# Substitutions in a minibinder against a bacterial four-helix bundle protein

The target is a bacterial four-helix bundle protein, and the chain used here may be one domain of a larger whole.

Target sequence: MAKIERFEDLQSWQKGRQLANQIHEFCERASFAKDFRLRSQVEDAAGSVMRNIAEGFDAGSNPEFIRFLKMSRRSASEVQSELYLALDRKYINEKELHLAYSQPNSLRSCLVM

The binder is a helical minibinder of 67 residues.

Starting sequence: SREAARTLLILIGEPHTEETLRLIARALKETDRANGVDEEFFETVFEVLVLSPEEARRVMELFRQLP

Here is the predicted structure of the unmutated complex.
Amino acid sequence: MAKIERFEDLQSWQKGRQLANQIHEFCERASFAKDFRLRSQVEDAAGSVMRNIAEGFDAGSNPEFIRFLKMSRRSASEVQSELYLALDRKYINEKELHLAYSQPNSLRSCLVM
Amino acid sequence: SREAARTLLILIGEPHTEETLRLIARALKETDRANGVDEEFFETVFEVLVLSPEEARRVMELFRQLP
């Protein structure tokens, strides 16, 4: 069992960070950057996944722990929904969506329930 | 217990082997003993760990077998 001493050691947090970075790179594309509403929504949702995992790690009670896990799961579902919108608007392609989210054992598989 | 909750967080993203399912069940049992757990807690953990229905049933079997 790997020793986990800080939230940065969690694979789920690291995968959330990787997803957030990938989303930022998508949002910097000329076609995507001009869709200010979708960009704001997906970047905020991705950041929330990371934040809620970190806060769940430091939760002081079971109710607090569950609350942060639920919020992280909902934020991850929102990221996926927003990435499908990005696909439909042609800001990204199916290969990029699959790299970010669709494979078994992907970040979505770890965070979305 | 914080140790049990952190164990569950560690298991996010790990392959779902019989050993992993046993670790999940033990962490759930420890949490139940310390603070009690309800159906919502189980459902949330299963969803976050991305357990299939079969894996979730196996975890519940293992949970019930623990003292």

The site is mostly helical. The target's Leu10, Phe57, Phe65, Ile66 and Leu69 form a hydrophobic surface, bordered by the acidic Asp58, the polar Asn62 and the basic Lys70 and Arg73, with both ends of the target chain nearby. In the starting design, the binder's first helix lies against Phe57 and Phe65, while its third runs along the stretch from Asn62 to Arg73.

All structures and outcomes here are predictions from a structural model, plausible but untested by experiment. Each mutant is made from, and compared with, the best design so far, called the baseline.

## F41V

Phe41, in the binder's third helix, rests against the target's Asn62, Phe65 and Ile66. The predicted verdict on F41V is a setback, and the baseline stays as it is.

The model cannot place this mutant with confidence, so there are no new contacts to read. Valine is hydrophobic but much shorter, and probably cannot cover the surface that the ring does.

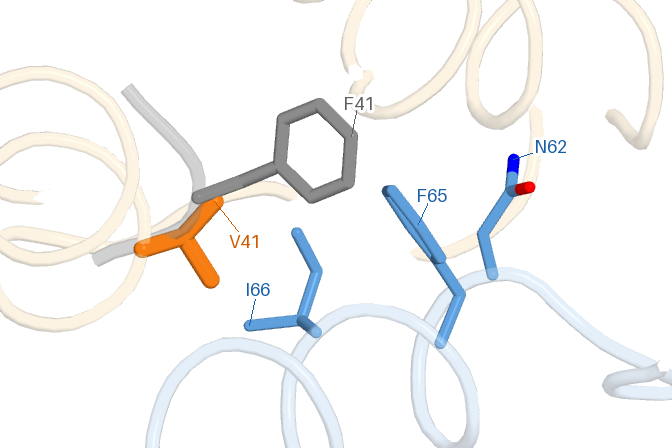
Close-up of F41V, with the old side chain in gray, the new one in orange and the target's Asn62, Phe65 and Ile66 in blue. Throughout, dashed lines are the polar contacts of just the one model drawn; the text goes by what most predictions agree on, which may be fewer bonds.

## R2Q

Arg2, at the start of the binder's first helix, only grazes the target's Ala59 and Gly60. Once R2Q is made, the modelled interaction is about as strong as in the baseline, and the substitution is not carried forward.

No reliable pose emerges for the mutant. The likely reading is that arginine contributes little here, so a neutral polar residue can stand in for it.

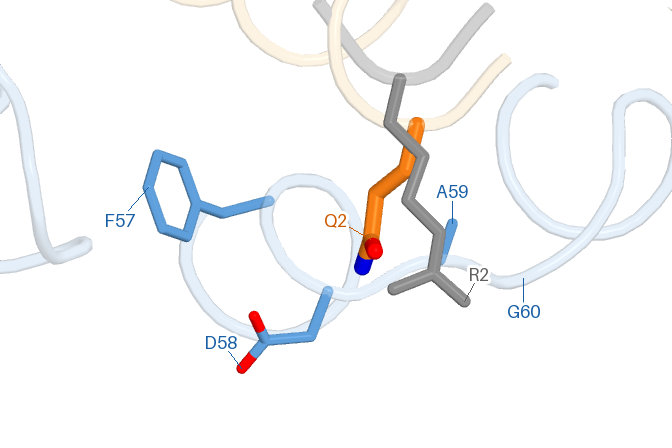
Close-up of R2Q beside the target's Phe57, Asp58, Ala59 and Gly60.

## I10A

Ile10, also in the binder's first helix, leans on the target's Ile4. The I10A change is predicted to help binding greatly, and this mutant becomes the baseline.

Ala10 keeps the contact with Ile4 and also meets the target's Met1. Its neighbours gain too: the binder's Leu8 now reaches the target's Phe65, and its Leu11 reaches Met1. Isoleucine was probably too bulky to let the helix settle against the target. Alanine also favors a helical backbone more than a beta-branched residue does, which may contribute.

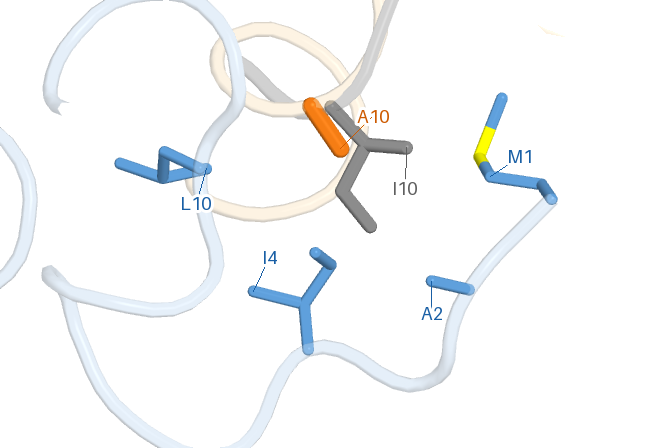
Close-up of I10A with the target's Met1, Ala2, Ile4 and Leu10.

## T44Q

Thr44, in the binder's third helix, nestles among the target's Ile66, Leu69 and Lys70. The T44Q mutant's computed grip on the target is far looser than before, so threonine stays.

The model finds no convincing arrangement for the complex. A compact side chain seems to suit this space, whereas glutamine would have to fit a longer chain and a polar amide into largely hydrophobic surroundings.

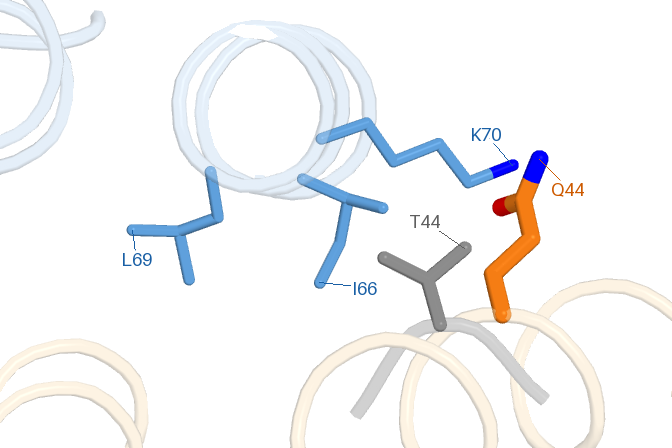
Close-up of T44Q among the target's Ile66, Leu69 and Lys70.

## F41N

Here a small amide replaces the binder's Phe41 ring, which covers the target's Asn62, Phe65 and Ile66. Predicted affinity after F41N stands far below that of the baseline, which is kept.

The pose is too uncertain to assign contacts. Asparagine presumably gives up the ring's packing, as valine would, and also puts a polar group where it would be costly to bury.

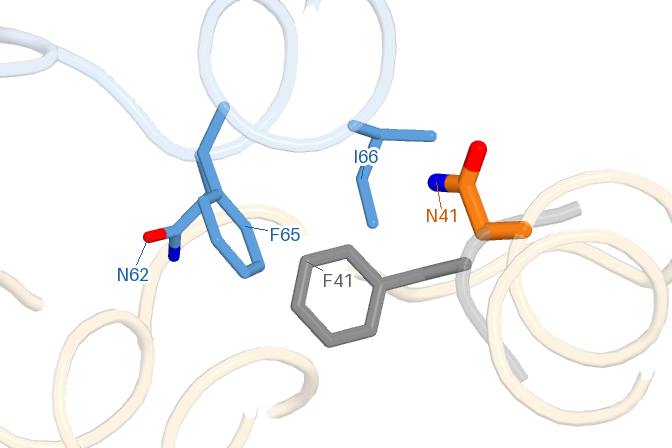
Close-up of F41N with the target's Asn62, Phe65 and Ile66.

## E40W

Glu40, in the binder's third helix, lies along the target's Lys70 and forms a salt bridge with it. E40W is expected to leave the binder much less able to bind the target, and it is set aside.

The mutant has no trustworthy pose. Tryptophan cannot replace the charge pairing, and its large ring may also be hard to accommodate at this edge of the interface.

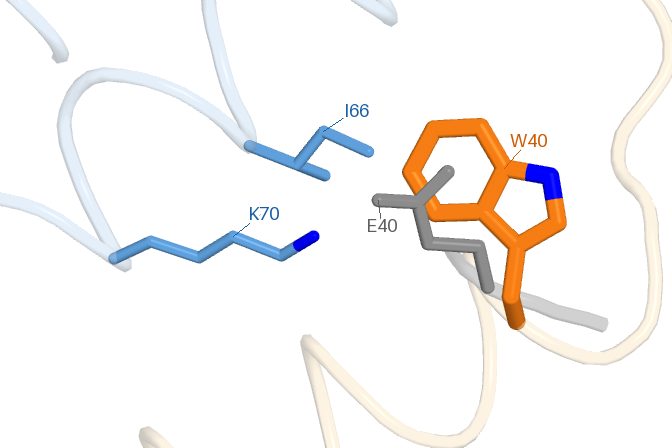
Close-up of E40W, with the mutant laid onto the earlier design's pose beside the target's Ile66 and Lys70.

## T31R

Thr31, in the binder's second helix, makes only glancing contact with the target's Asn62. In sum, the model counts T31R as a setback, and the baseline is unchanged.

Arg31 does form a hydrogen bond to Asn62, so the contacts alone do not explain the loss. Fitting and ordering a long, charged side chain here may cost more than the bond returns.

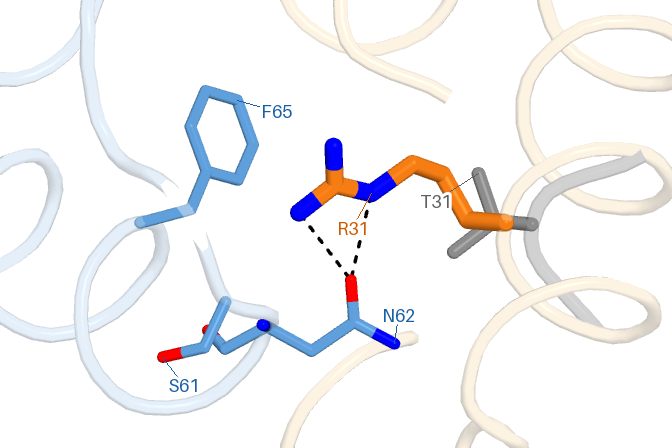
Close-up of T31R near the target's Ser61, Asn62 and Phe65.

## L11P

Leu11, at the end of the binder's first helix, touches the target's Met1. Once L11P is made, the predicted interaction is badly undermined, and leucine is retained.

The model does not settle on a pose. Proline lacks the amide hydrogen needed for helical hydrogen bonding and constrains the backbone. Besides removing the leucine contact, it probably distorts the end of a helix that carries much of the interface.

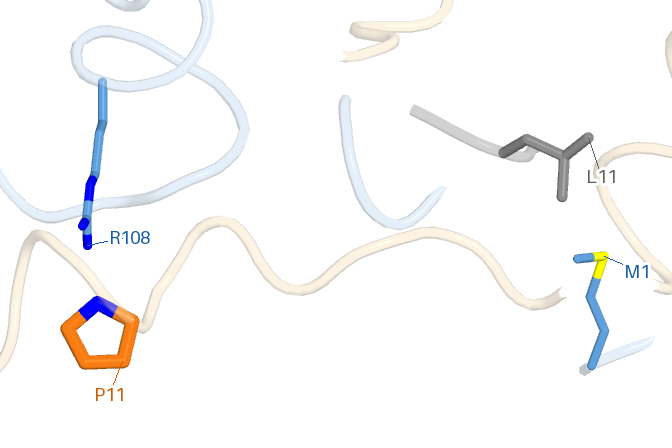
Close-up of L11P, with the mutant laid onto the earlier design's pose near the target's Met1 and Arg108.

## E40L

This substitution puts a medium-sized hydrophobic residue in place of the binder's Glu40, the salt-bridge partner of the target's Lys70. The E40L change is computed to hurt binding and is not adopted.

Leu40 sits against the target's Ile66, and the bridge is gone. Farther away, the binder's Arg6 loses its hydrogen bond to the backbone of the target's Phe57, while the backbone of the binder's Leu9 gains one to the target's Ser12. The new contacts apparently do not repay the losses. Together with E40W, this suggests that the negative charge matters.

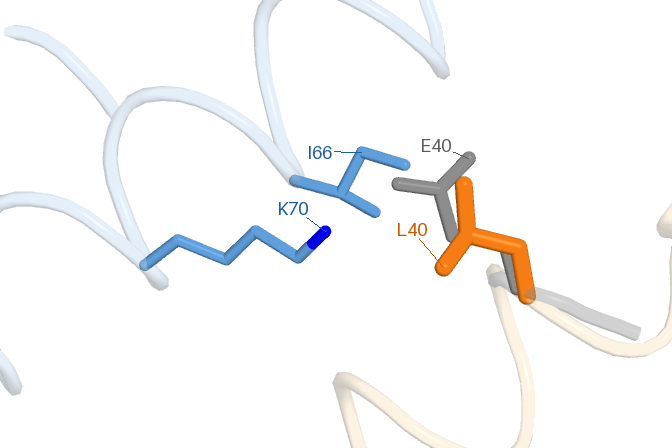
Close-up of E40L with the target's Ile66 and Lys70.

## F41D

Aspartate now replaces the binder's Phe41, bringing a charge to the position that contacts the target's Asn62, Phe65 and Ile66. The F41D mutant's modelled grip is far looser than the baseline's, so phenylalanine remains.

The binder shifts on the target, with Asp41 contacting Ile66 and Lys70 and forming a salt bridge to the lysine. The binder's Arg6 loses both its hydrogen bond to the target's Phe57 backbone and its salt bridge with Asp58, and the binder's Ala10 leaves the target's Ile4. A new ion pair seems poor compensation for that disruption. Valine, asparagine and aspartate all point to a need for a large hydrophobic side chain here.

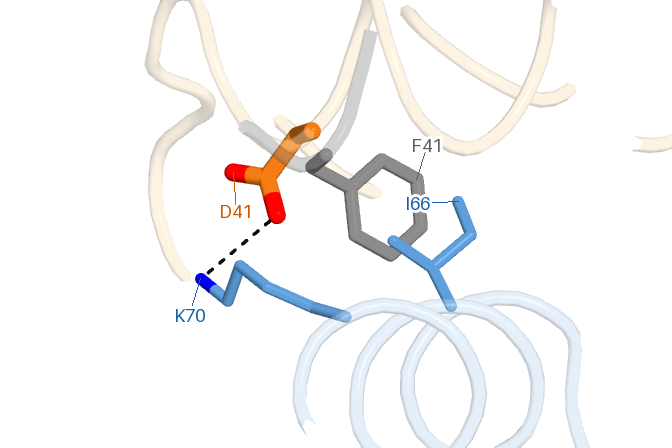
Close-up of F41D, with the old binder laid onto the new pose beside the target's Ile66 and Lys70.

## T31S

T31S removes a methyl group from the binder's Thr31, which just brushes the target's Asn62. Predicted affinity after T31S stands above that of the baseline, and the substitution is carried forward with I10A.

Ser31 makes a backbone hydrogen bond to Asn62. The smaller side chain may let the main chain approach more closely, which would also fit the poorer result with bulky arginine.

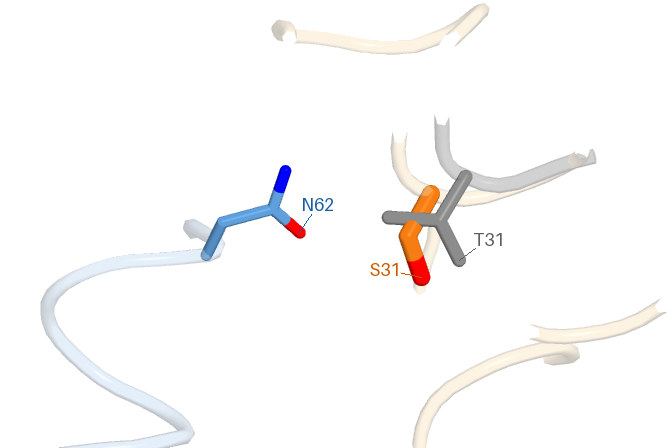
Close-up of T31S with the target's Asn62.

## R2D

In the current baseline, the binder's Arg2 lightly touches the target's Asp58 and Ala59. R2D is expected to leave the binder less able to bind the target, so arginine stays.

Asp2 only grazes Ala59, and elsewhere the binder's Glu14 gains a hydrogen bond to the target's Gln11. Neither accounts for the loss. Since neutral glutamine is tolerated, repulsion between the new carboxylate and the target's Asp58 is a reasonable explanation.

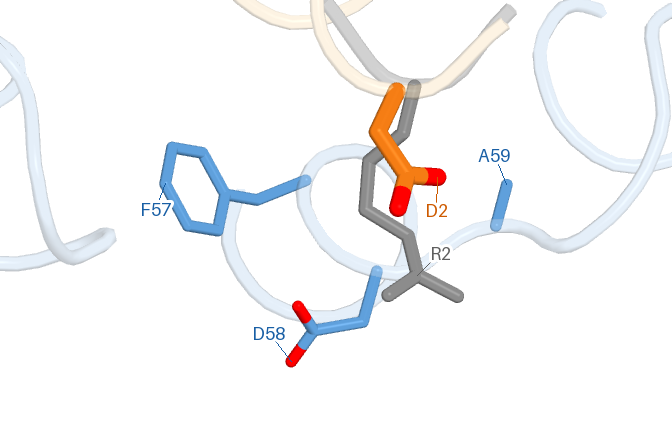
Close-up of R2D beside the target's Phe57, Asp58 and Ala59.

## E47D+V50G

Glu47, in the binder's third helix, scarcely reaches the target's Arg73, while Val50, in the following loop, rests on the target's Met113. The predicted verdict on E47D+V50G is an improvement, and both substitutions enter the baseline.

Asp47 lies against Arg73 and forms a salt bridge with it, whereas Gly50 has no consistent contact with the target. The binder's Glu14 also gains a hydrogen bond to the target's Gln11. The shorter acid may place its charge better, or glycine may let the loop relax. Glutamate makes the same bridge in the starting design, however, and because the substitutions come together, neither can take the credit alone.

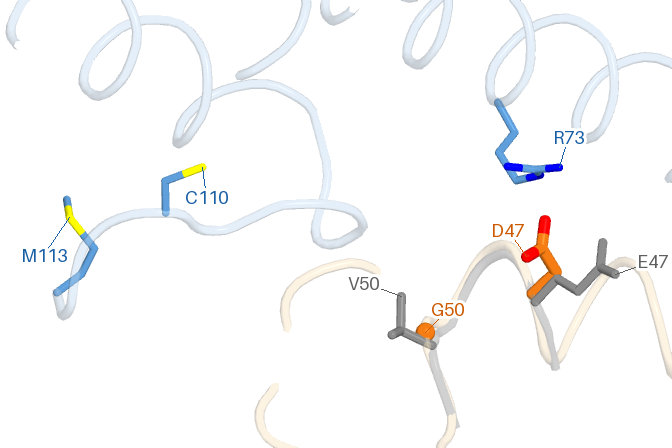
Close-up of E47D+V50G with the target's Arg73, Cys110 and Met113.

## E40D

The binder's Glu40 now contacts the target's Ile66 as well as Lys70, with the salt bridge intact. Once E40D is made, the computed interaction is preserved at about the level of the baseline, which keeps its glutamate.

Asp40 gives up the packing but retains the bridge to Lys70. Set beside the leucine and tryptophan mutants, this suggests that charge matters more here than side-chain packing.

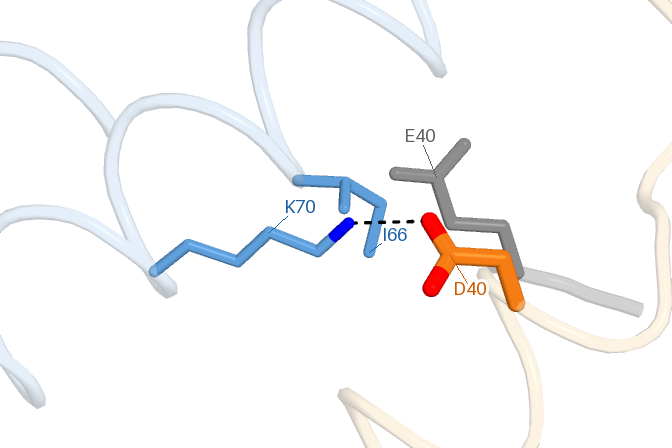
Close-up of E40D beside the target's Ile66 and Lys70.

## D47L

The binder's Asp47 lies against the target's Arg73 and pairs with its charge. The D47L change is predicted to hurt binding, and aspartate is kept.

Leu47 still contacts Arg73 but cannot form a salt bridge, and the binder's Ala10 picks up a contact with the target's Met1. As at position 40, hydrophobic contact with a basic side chain appears to be worth less than an ion pair.

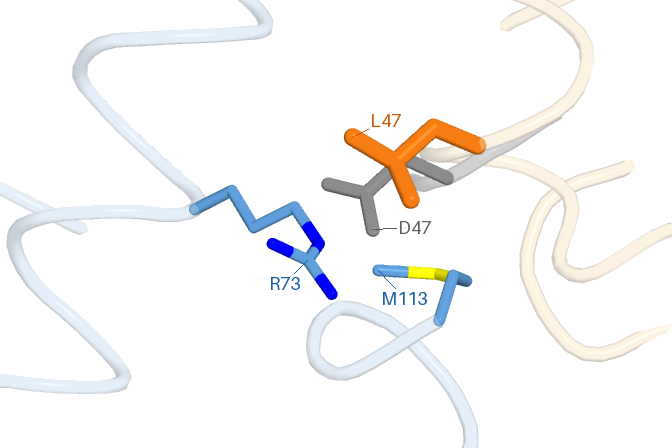
Close-up of D47L with the target's Arg73 and Met113.

## R2K+I12T

The binder's Arg2 skims the target's Phe57, Asp58 and Ala59, and its Ile12, in the loop after the first helix, sits against the target's Ser12. The R2K+I12T mutant's predicted grip is far looser than before, and neither substitution is kept.

Lys2 rests on Asp58, while Thr12 makes only faint contact with the target's Ser12 and Met113. Because lysine preserves the charge at a position that tolerates glutamine, lost hydrophobic packing at position 12 is the likelier cause, though no mutant isolates it.

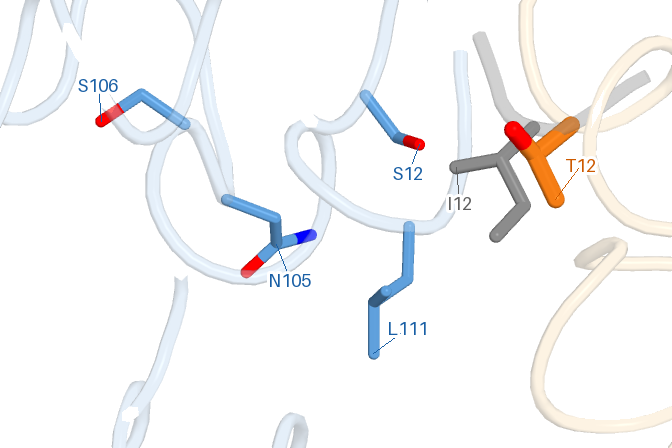
Close-up of I12T with the target's Ser12, Asn105, Ser106 and Leu111.

## The combined design: I10A+T31S+E47D+V50G

The best design of the series carries I10A+T31S+E47D+V50G. It is predicted to bind far better than the starting design, and its interface is modelled with confidence.

Final sequence: SREAARTLLALIGEPHTEETLRLIARALKESDRANGVDEEFFETVFDVLGLSPEEARRVMELFRQLP

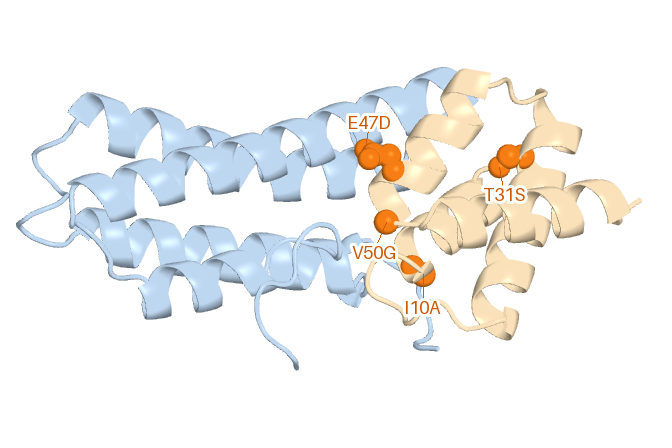
The whole final complex, with the target in pale blue, the binder in pale orange and the side chains that differ from the start as orange spheres.

## What this target wants from a binder

The predictions favor a closely fitted hydrophobic centre. On the binder's first helix, Ala5, Leu8 and Leu9 meet the target's Phe65, with Leu9 also reaching its Leu10 and Phe57. A small residue at binder position 10 suits the target's Ile4, and the neighbouring leucine at 11 covers Met1. On the third helix, the model prefers a large hydrophobic ring at 41, against the target's Phe65 and Ile66, and a compact side chain at 44, while the binder's Val48 covers the target's Leu69.

Around that centre, the predictions favor complementary charges. The binder's Arg6 pairs with the target's Asp58, either acid at 40 with Lys70, and aspartate at 47, introduced alongside glycine at 50, with Arg73. Serine is the best residue tried at 31, where it joins the binder's Gly36 in making backbone hydrogen bonds to the target's Asn62.

The predictions argue against small or polar residues at 41, bulkier ones at 10, 31 or 44, proline at 11, an acid at 2 and hydrophobic replacements for the acids at 40 and 47. Less certainly, they also favor keeping isoleucine at 12.